# Substitutions in a nanobody against a putative Se/S carrier protein

How can a binder cover greasy side chains while also satisfying the charges and backbone groups around them? That is the problem at this site, where a helix, a strand edge and the chain's tail meet on the putative Se/S carrier protein-like domain-containing protein of Tetragenococcus halophilus.

Target sequence: MECLLTFSNTHQVMKAEDVLNKQNIFTKPMPLPRDLGDFCGISLRIDRGQIEQGCEILRCNDVNLDGIYDIIQKNNKKEYVPWQN

Starting nanobody: QVQLVESGGGLVQAGGSLRLSCAASRYTFVFENRAWFRRAPGKEREFVAAISLNKGTTYYADSVKGRFTISRDHAKNTVSLQMNSLRPEDTAVYYCAINYNRRGISDERFVSYWGQGTRVTVSA

The two are predicted to dock like this:
Amino acid sequence: MECLLTFSNTHQVMKAEDVLNKQNIFTKPMPLPRDLGDFCGISLRIDRGQIEQGCEILRCNDVNLDGIYDIIQKNNKKEYVPWQN
Amino acid sequence: QVQLVESGGGLVQAGGSLRLSCAASRYTFVFENRAWFRRAPGKEREFVAAISLNKGTTYYADSVKGRFTISRDHAKNTVSLQMNSLRPEDTAVYYCAINYNRRGISDERFVSYWGQGTRVTVSA
Repeated sequence: MECLLTFSNTHQVMKAEDVLNKQNIFTKPMPLPRDLGDFCGISLRIDRGQIEQGCEILRCNDVNLDGIYDIIQKNNKKEYVPWQN
Repeated sequence: QVQLVESGGGLVQAGGSLRLSCAASRYTFVFENRAWFRRAPGKEREFVAAISLNKGTTYYADSVKGRFTISRDHAKNTVSLQMNSLRPEDTAVYYCAINYNRRGISDERFVSYWGQGTRVTVSA
């Protein structure tokens, strides 16, 4: 089960991906879903089980996270709902 | 699951003060935001105030700026809303909320958890 992490700009996404990868937390970049933002952006998919560890790494490295969403598969569509810790 | 419990609601005269508290059932998550929304009878729920628990940044609706103060209490899992100079139009059920979306901090569609609400009635 995956979560989506959203960021304010590409620099934050690249920094996030770098610091997470160095701690063996793998992410998959994807375009920011239109339901979640009004501008072009990049977001990262991450394993749900790694959210707490991943977010602590982001905080320690001064990465500014905009949002966290659960990715739900319904009727062969992905939906993005507010993450529930 | 996280549970939010609001307290401090009641009846107060216009010009008076109340302090609402919101306790969460678990420790603060690093990117958690805590917010207050309110719903007056017959109206849509509206944003009141929020605080980023990571950095302590505060946000207020224009209608409450200067009168309401959101703060994090000494207990990490508790956030308070100090409401001063209350007006009859502040009468509403006040809901505590958690979101993990900084850009949408005032947007209820990004709320992850809602409390049950606490009633505030401001009499003329």

All structures and binding outcomes here are computed, not measured. Numbering runs sequentially along each chain, following no antibody scheme. Each mutant is made from the best design so far, and substitutions are always in the binder.

## F29N/F31Y

In CDR1, F29 rests against target I51, E52, C55, I68 and W83, and F31 against target C55, L58, R59 and L65. What happens when both become more polar?

Prediction: Predicted binding is much stronger, and both substitutions are carried forward. Y31 keeps the ring's contacts and adds hydrogen bonds to the backbone of target R59 and V63, a plausible source of gain. N29 touches only target C55 and W83, perhaps letting the loop settle, since binder Y27 and T28 gain hydrogen bonds to target E56 and N85 respectively. Neither substitution can be credited alone.

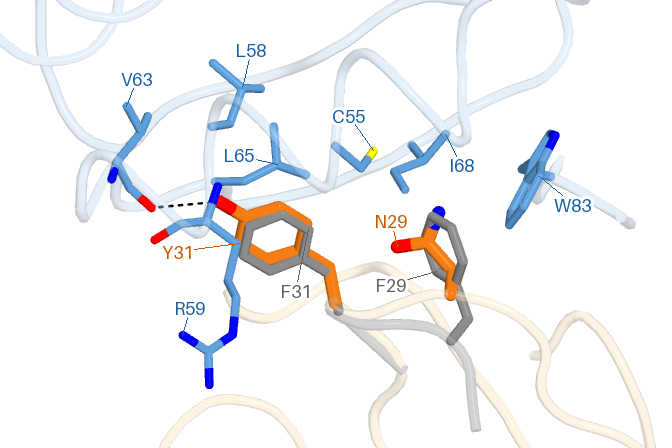
F29N/F31Y, with old side chains gray, new ones orange, and target residues including C55, R59 and W83 blue. The close-ups each come from a single predicted structure, whose polar contacts are dashed; the description keeps to bonds found in a majority of the models.

## N29F/N54K

Binder N29 contacts target C55 and W83, while N54 in CDR2 grazes target R59. How do phenylalanine and lysine compare?

Prediction: The calculation strongly disfavors them. F29 regains its wider contacts, but binder Y27, T28 and K55 lose their hydrogen bonds. The ring may displace CDR1, or the lysine may be repelled by target R59.

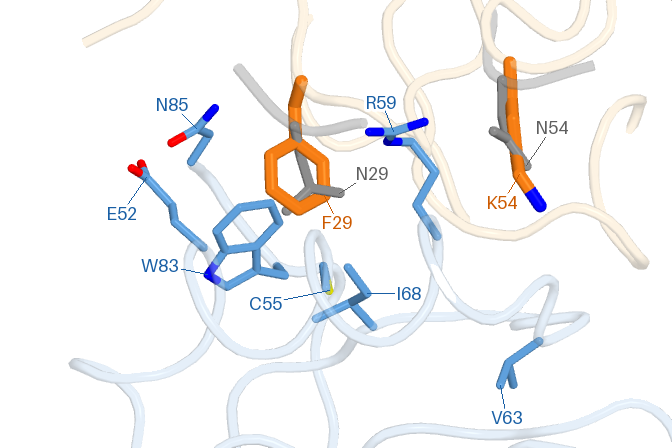
N29F/N54K beside target E52, C55, R59 and W83.

## N29I/Y100W

Binder N29 meets target C55 and W83. Y100 in CDR3 lies against target I68 and W83 and pairs backbones with I68. What if both become more hydrophobic?

Prediction: Predicted binding is far weaker. No reliable pose emerges, so contacts cannot explain the loss.

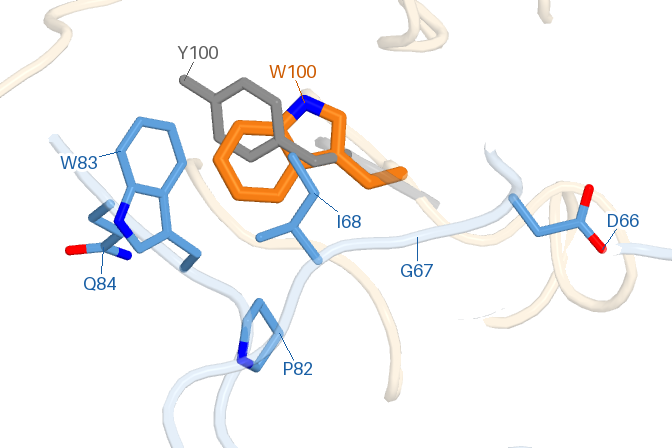
Y100W near target I68 and W83.

## S112F/Y113T

In CDR3, S112 hydrogen-bonds to the backbone of target W83 and, through its own backbone, to target Q84. Binder Y113 leans on that glutamine and bonds to the backbone of target N85. What does replacing both do?

Prediction: This mutant is heavily disfavored by the calculation, and its placement is uncertain. Phenylalanine lacks serine's hydroxyl and threonine lacks tyrosine's reach, so either could loosen the hold on the target's tail.

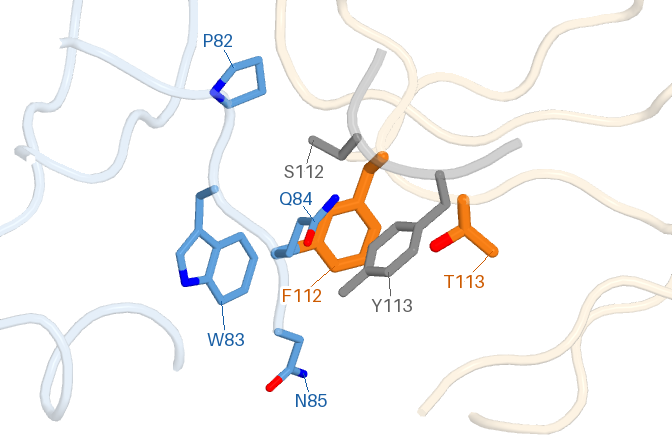
S112F/Y113T alongside target W83, Q84 and N85.

## Y31F/V111Y

Binder Y31 bonds to the backbone of target R59 and V63, while V111 in CDR3 brushes target P82. What if the first loses its hydroxyl and the second gains a ring?

Prediction: Much weaker binding is predicted. F31 keeps its packing but loses both bonds, Y111 finds no lasting partner, and binder Y27 and S112 each lose a bond. The hydroxyl probably matters, though V111Y may share responsibility.

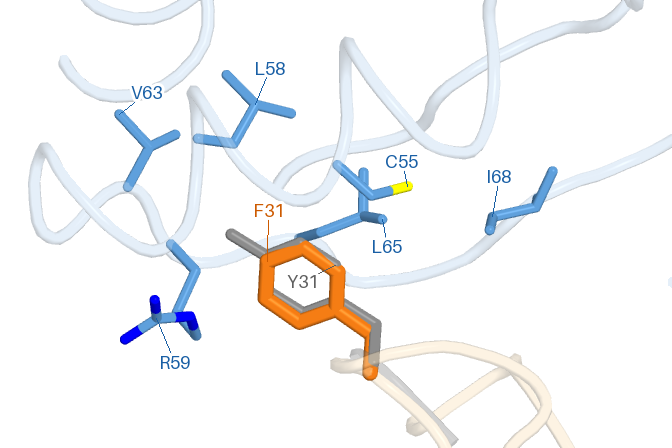
Y31F among target L58, R59, V63 and L65.

## Y27D/R109K

Y27 in CDR1 hydrogen-bonds to target E56, and R109 in CDR3 just reaches target P82. How do aspartate and lysine fare?

Prediction: Predicted binding is about the same, and the mutant is not kept. D27 has no stable contact, and K109 skims target D35 and P82. New bonds from binder N29 to target E52 and binder R103 to target S8 may offset the lost one.

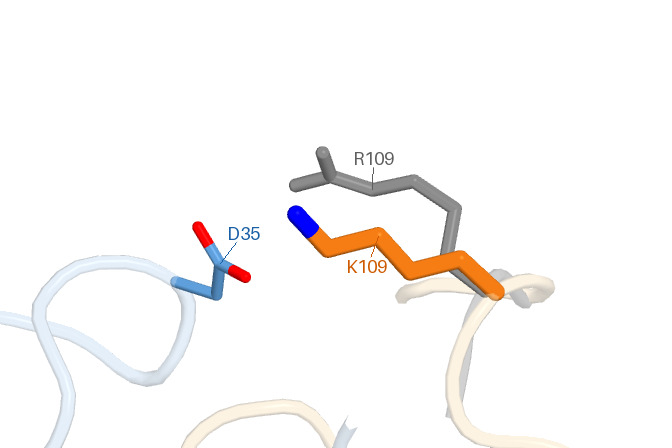
R109K near target D35.

## Y31Q/F110V

Binder Y31 nestles among target C55, L58, R59 and L65, and F110 in CDR3 lies against target Y69. What follows from removing both rings?

Prediction: The calculation disfavors this by a wide margin. Q31 retains only target L65, and V110 scarcely reaches target Y69 and P82. Lost packing in both places is the likely cause.

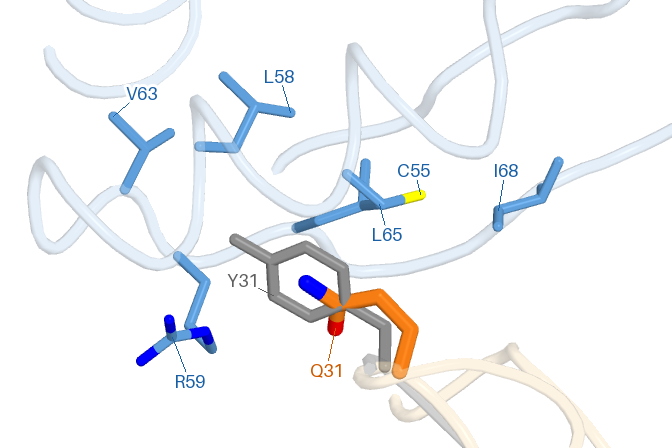
Y31Q with target C55, L58, R59 and L65.

## N101Q/S112W

In CDR3, N101 hydrogen-bonds to target Y69, and S112 to target W83 and Q84. What if both grow?

Prediction: Predicted binding weakens sharply, with no dependable pose. Tryptophan may crowd the target's tail, or glutamine may be too long for asparagine's bond.

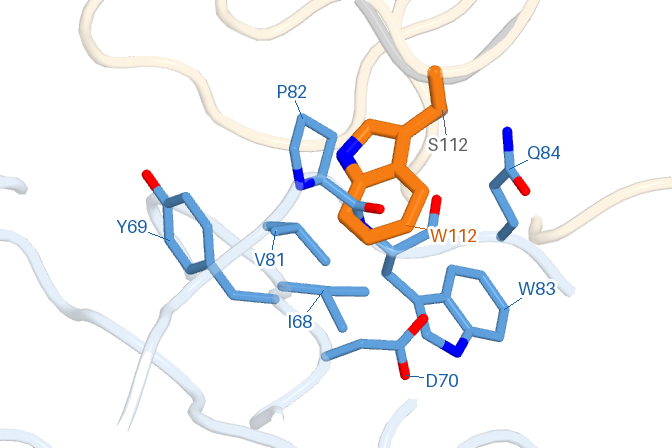
S112W, laid onto the earlier design's pose, near target P82, W83 and Q84.

## Y27Q/K55S

Binder Y27 hydrogen-bonds to target E56, and K55 in CDR2 to target N64. What do smaller polar residues do here?

Prediction: The calculation shows little preference, so the best design so far stands. Both bonds disappear, while binder N54 settles against target R59 and binder R103 adds contacts with target S8 and D66. The lost bonds seem either minor or compensated.

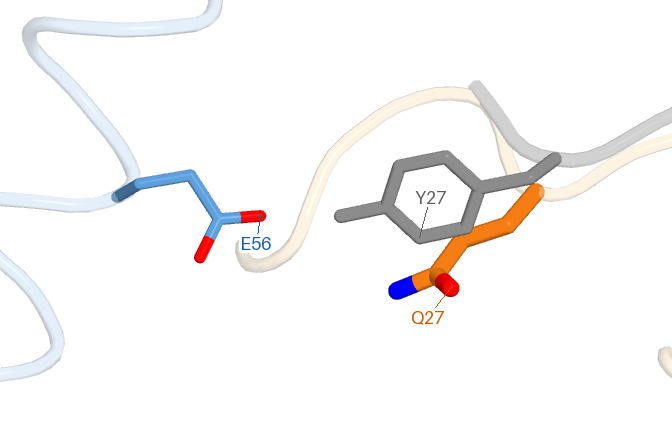
Y27Q beside target E56.

## N29W/N101M

Binder N29 touches target C55 and W83, and binder N101 bonds to target Y69. How do larger, greasier side chains compare?

Prediction: They are strongly disfavored by the calculation, which settles on no pose. Tryptophan may overfill the space beside the target helix, and methionine is a poor hydrogen-bond partner.

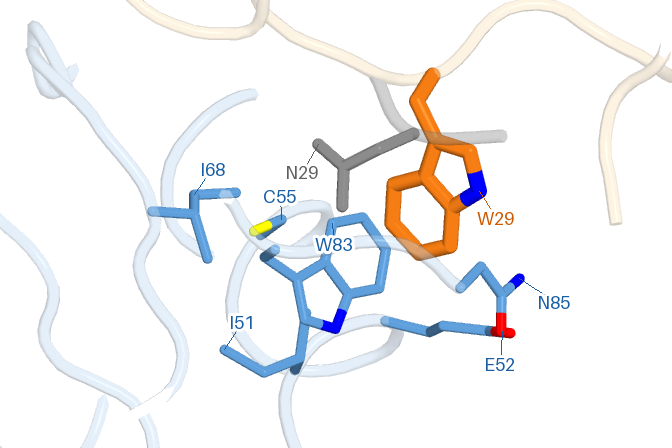
N29W among target I51, C55 and W83.

## T28S/V111I

In CDR1, the backbone of T28 bonds to target N85, while binder V111 lightly touches target P82. Does subtracting a carbon from one and adding one to the other matter?

Prediction: Predicted binding hardly changes, and neither substitution is kept. Both contacts persist, probably because neither depends on the exact side chain.

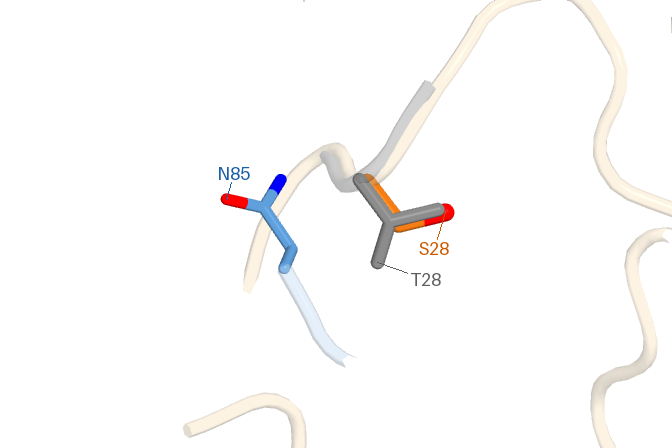
T28S next to target N85.

## Y31L/R103Y

Binder Y31 sits between the target helix and L65. R103 in CDR3 contacts target F39 and forms a salt bridge with target D66. What do leucine and tyrosine bring?

Prediction: Predicted binding is far weaker, and the pose is unresolved. Leucine cannot supply tyrosine's hydrogen bonds, nor tyrosine arginine's charge, so both may contribute.

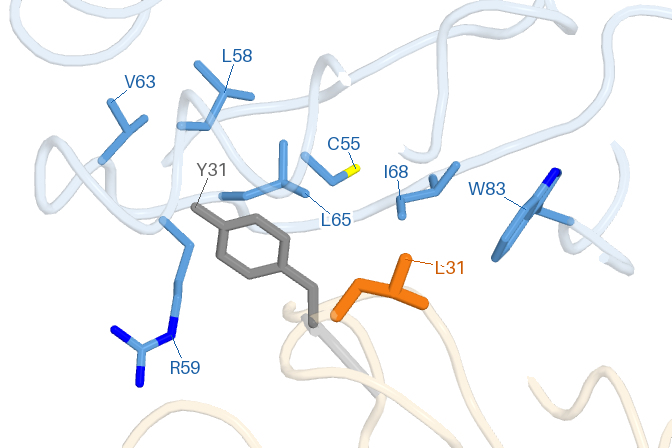
Y31L, overlaid on the earlier design's pose, among target L58, R59 and L65.

## Y31W/Y113Q

Binder Y31 bonds to the backbone of target R59 and V63, and binder Y113 engages target Q84 and N85. What if one tyrosine becomes tryptophan and the other glutamine?

Prediction: The calculation disfavors the pair. W31 preserves the ring's packing but bonds to the backbone of target C55 instead, and binder Y27 and V30 lose helix contacts. Q113 only grazes target Q84. Both a disturbed CDR1 and a looser tail could explain this.

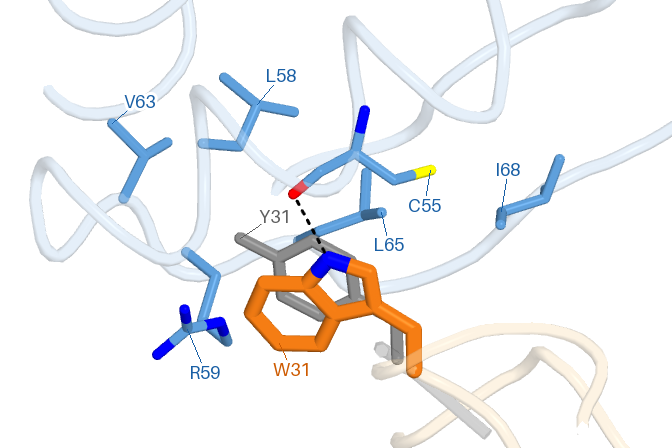
Y31W against target C55, L58, R59 and L65.

## R26Q/Y113E

R26 in CDR1 and Y113 in CDR3 both bond to the backbone of N85, the target's last residue. How does a shift toward negative charge play out?

Prediction: Predicted binding is weaker. Q26 makes no persistent contact, and E113 merely brushes target Q84. Besides losing bonds, the pair may suit the target's terminal carboxylate less well.

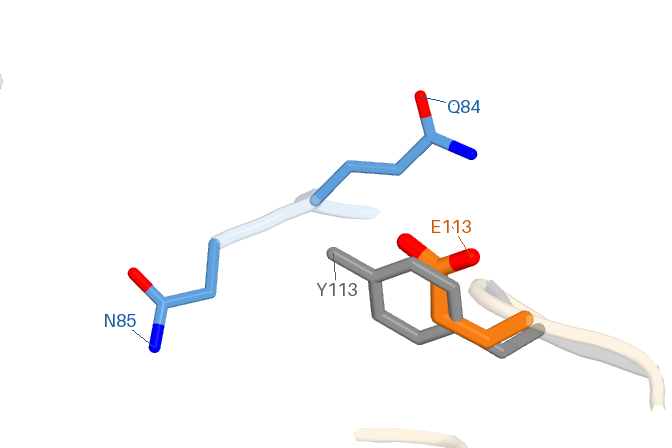
Y113E near target Q84 and N85.

## V30P/N54D

V30 in CDR1 lies against target C55 and R59, and binder N54 skims that arginine. What do proline and aspartate change?

Prediction: The calculation favors this mutant, which becomes the best design so far. P30 adds contact with target E56, while D54 presses against target R59 and bonds to it through its own backbone. Binder Y31 gains a bond to the backbone of target L58, although binder R102 loses its salt bridge to target D66. Proline may stiffen the loop and aspartate may complement the arginine's charge, but their shares are unknown.

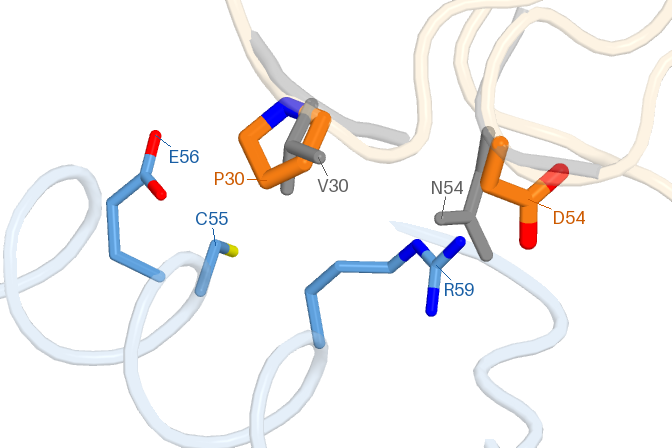
V30P/N54D beside target C55, E56 and R59.

## Y31E/S112Y

Binder Y31 now bonds to the backbone of target L58, R59 and V63, and binder S112 still holds target W83 and Q84. How do glutamate and tyrosine compare?

Prediction: Much weaker binding is predicted, without a trustworthy pose. Burying a charge beside the target's leucines is probably costly, and tyrosine may not fit where serine does.

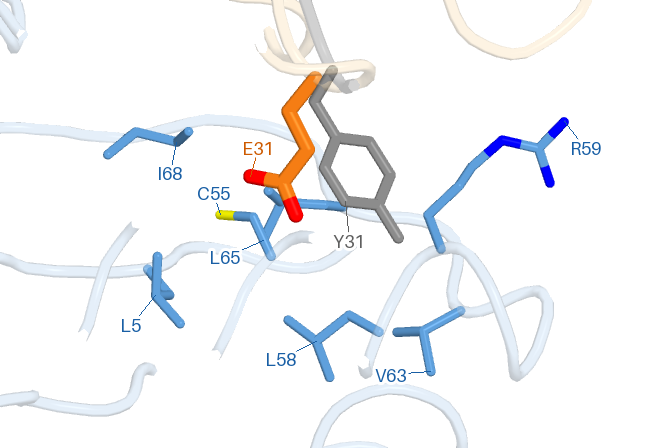
Y31E, placed on the earlier design's pose, among target L58, V63 and L65.

## R26H/S112F

Binder R26 bonds to target N85, and binder S112 to target W83 and Q84. What if both carry rings?

Prediction: The calculation strongly disfavors this and leaves the pose uncertain. S112F also appears in an earlier large loss, which casts suspicion on it without clearing R26H.

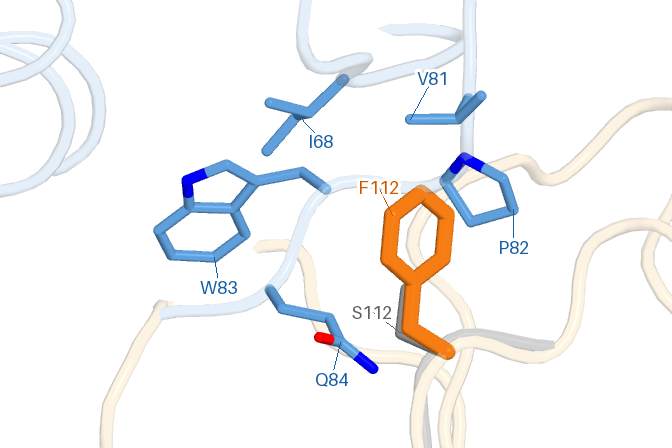
S112F, superimposed on the earlier design's pose, near target P82, W83 and Q84.

## K55G/V111K

Binder K55 bonds to target N64, and binder V111 grazes target P82. What happens when lysine leaves one position and appears at the other?

Prediction: Predicted binding falls steeply. G55 loses the contact, K111 still only grazes target P82, and binder Y31 loses its bond to target L58. Since Y27Q/K55S gives up the same lysine bond at little cost, glycine's flexibility or the new charge is a likelier cause.

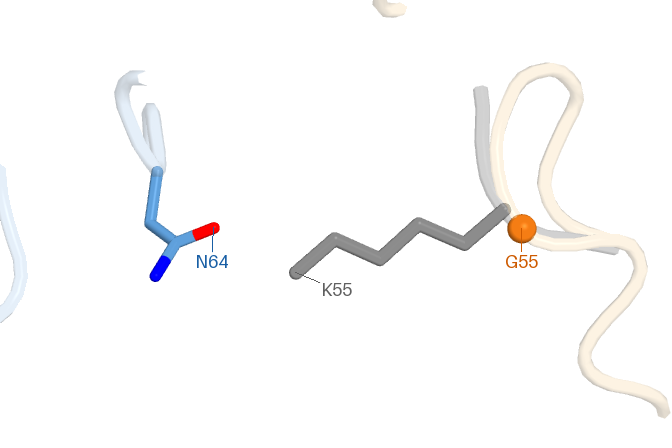
K55G beside target N64.

## V111M/S112Y

Binder V111 lies at the edge of target P82, and its neighbor S112 bonds to target W83 and Q84. What does enlarging both do?

Prediction: The mutant is heavily disfavored by the calculation and cannot be placed reliably. Every mutant with an aromatic residue at binder position 112 fares this way, suggesting crowding, though each carries a second substitution.

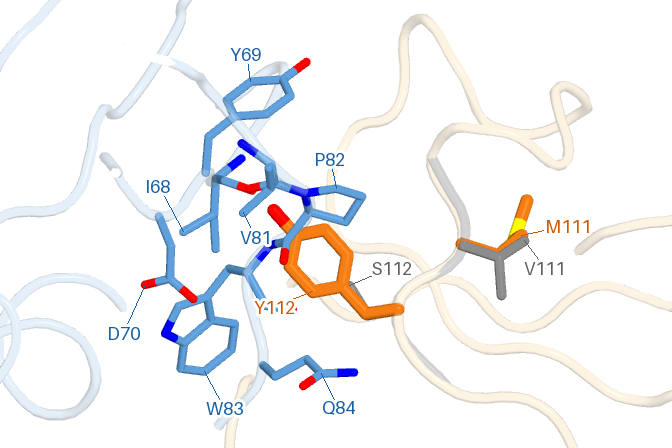
V111M/S112Y, laid onto the earlier design's pose, near target P82, W83 and Q84.

## F29N/V30P/F31Y/N54D

The best design overall carries these substitutions. Its predicted binding is much stronger than the starting nanobody's, and its interface is modelled with confidence.

Final sequence: QVQLVESGGGLVQAGGSLRLSCAASRYTNPYENRAWFRRAPGKEREFVAAISLDKGTTYYADSVKGRFTISRDHAKNTVSLQMNSLRPEDTAVYYCAINYNRRGISDERFVSYWGQGTRVTVSA

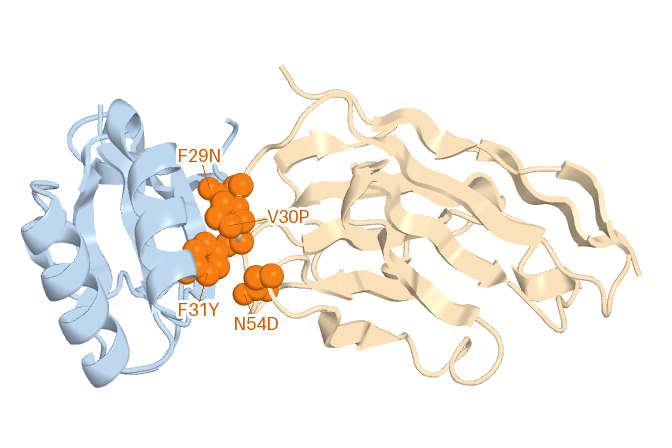
The final complex, with the target pale blue, the binder pale orange and the side chains of F29N/V30P/F31Y/N54D as orange spheres.

## What does this target want from a binder?

At the target helix, the predictions favor tyrosine at binder position 31, with its ring against target C55, L58, R59 and L65 and its hydroxyl reaching the backbone. They also favor a compact, polar N29, and P30 together with D54 around target R59.

Along the target strand, the favored designs keep binder Y100 and R102 paired with the backbone of target I68 and D66, a positive R103 at target D66, and a polar N101 and aromatic F110 at target Y69. At the target's tail, they keep the binder's small, hydrogen-bonding S112 and long R26 and Y113.

Binder positions 27, 28 and 109 appear tolerant of the changes tried, as do 55 of serine and 111 of isoleucine. The predictions argue against aromatic residues at 112, large hydrophobic ones at 29, and replacing Y31 or Y113. Because all substitutions come in pairs, each single-position preference remains an inference.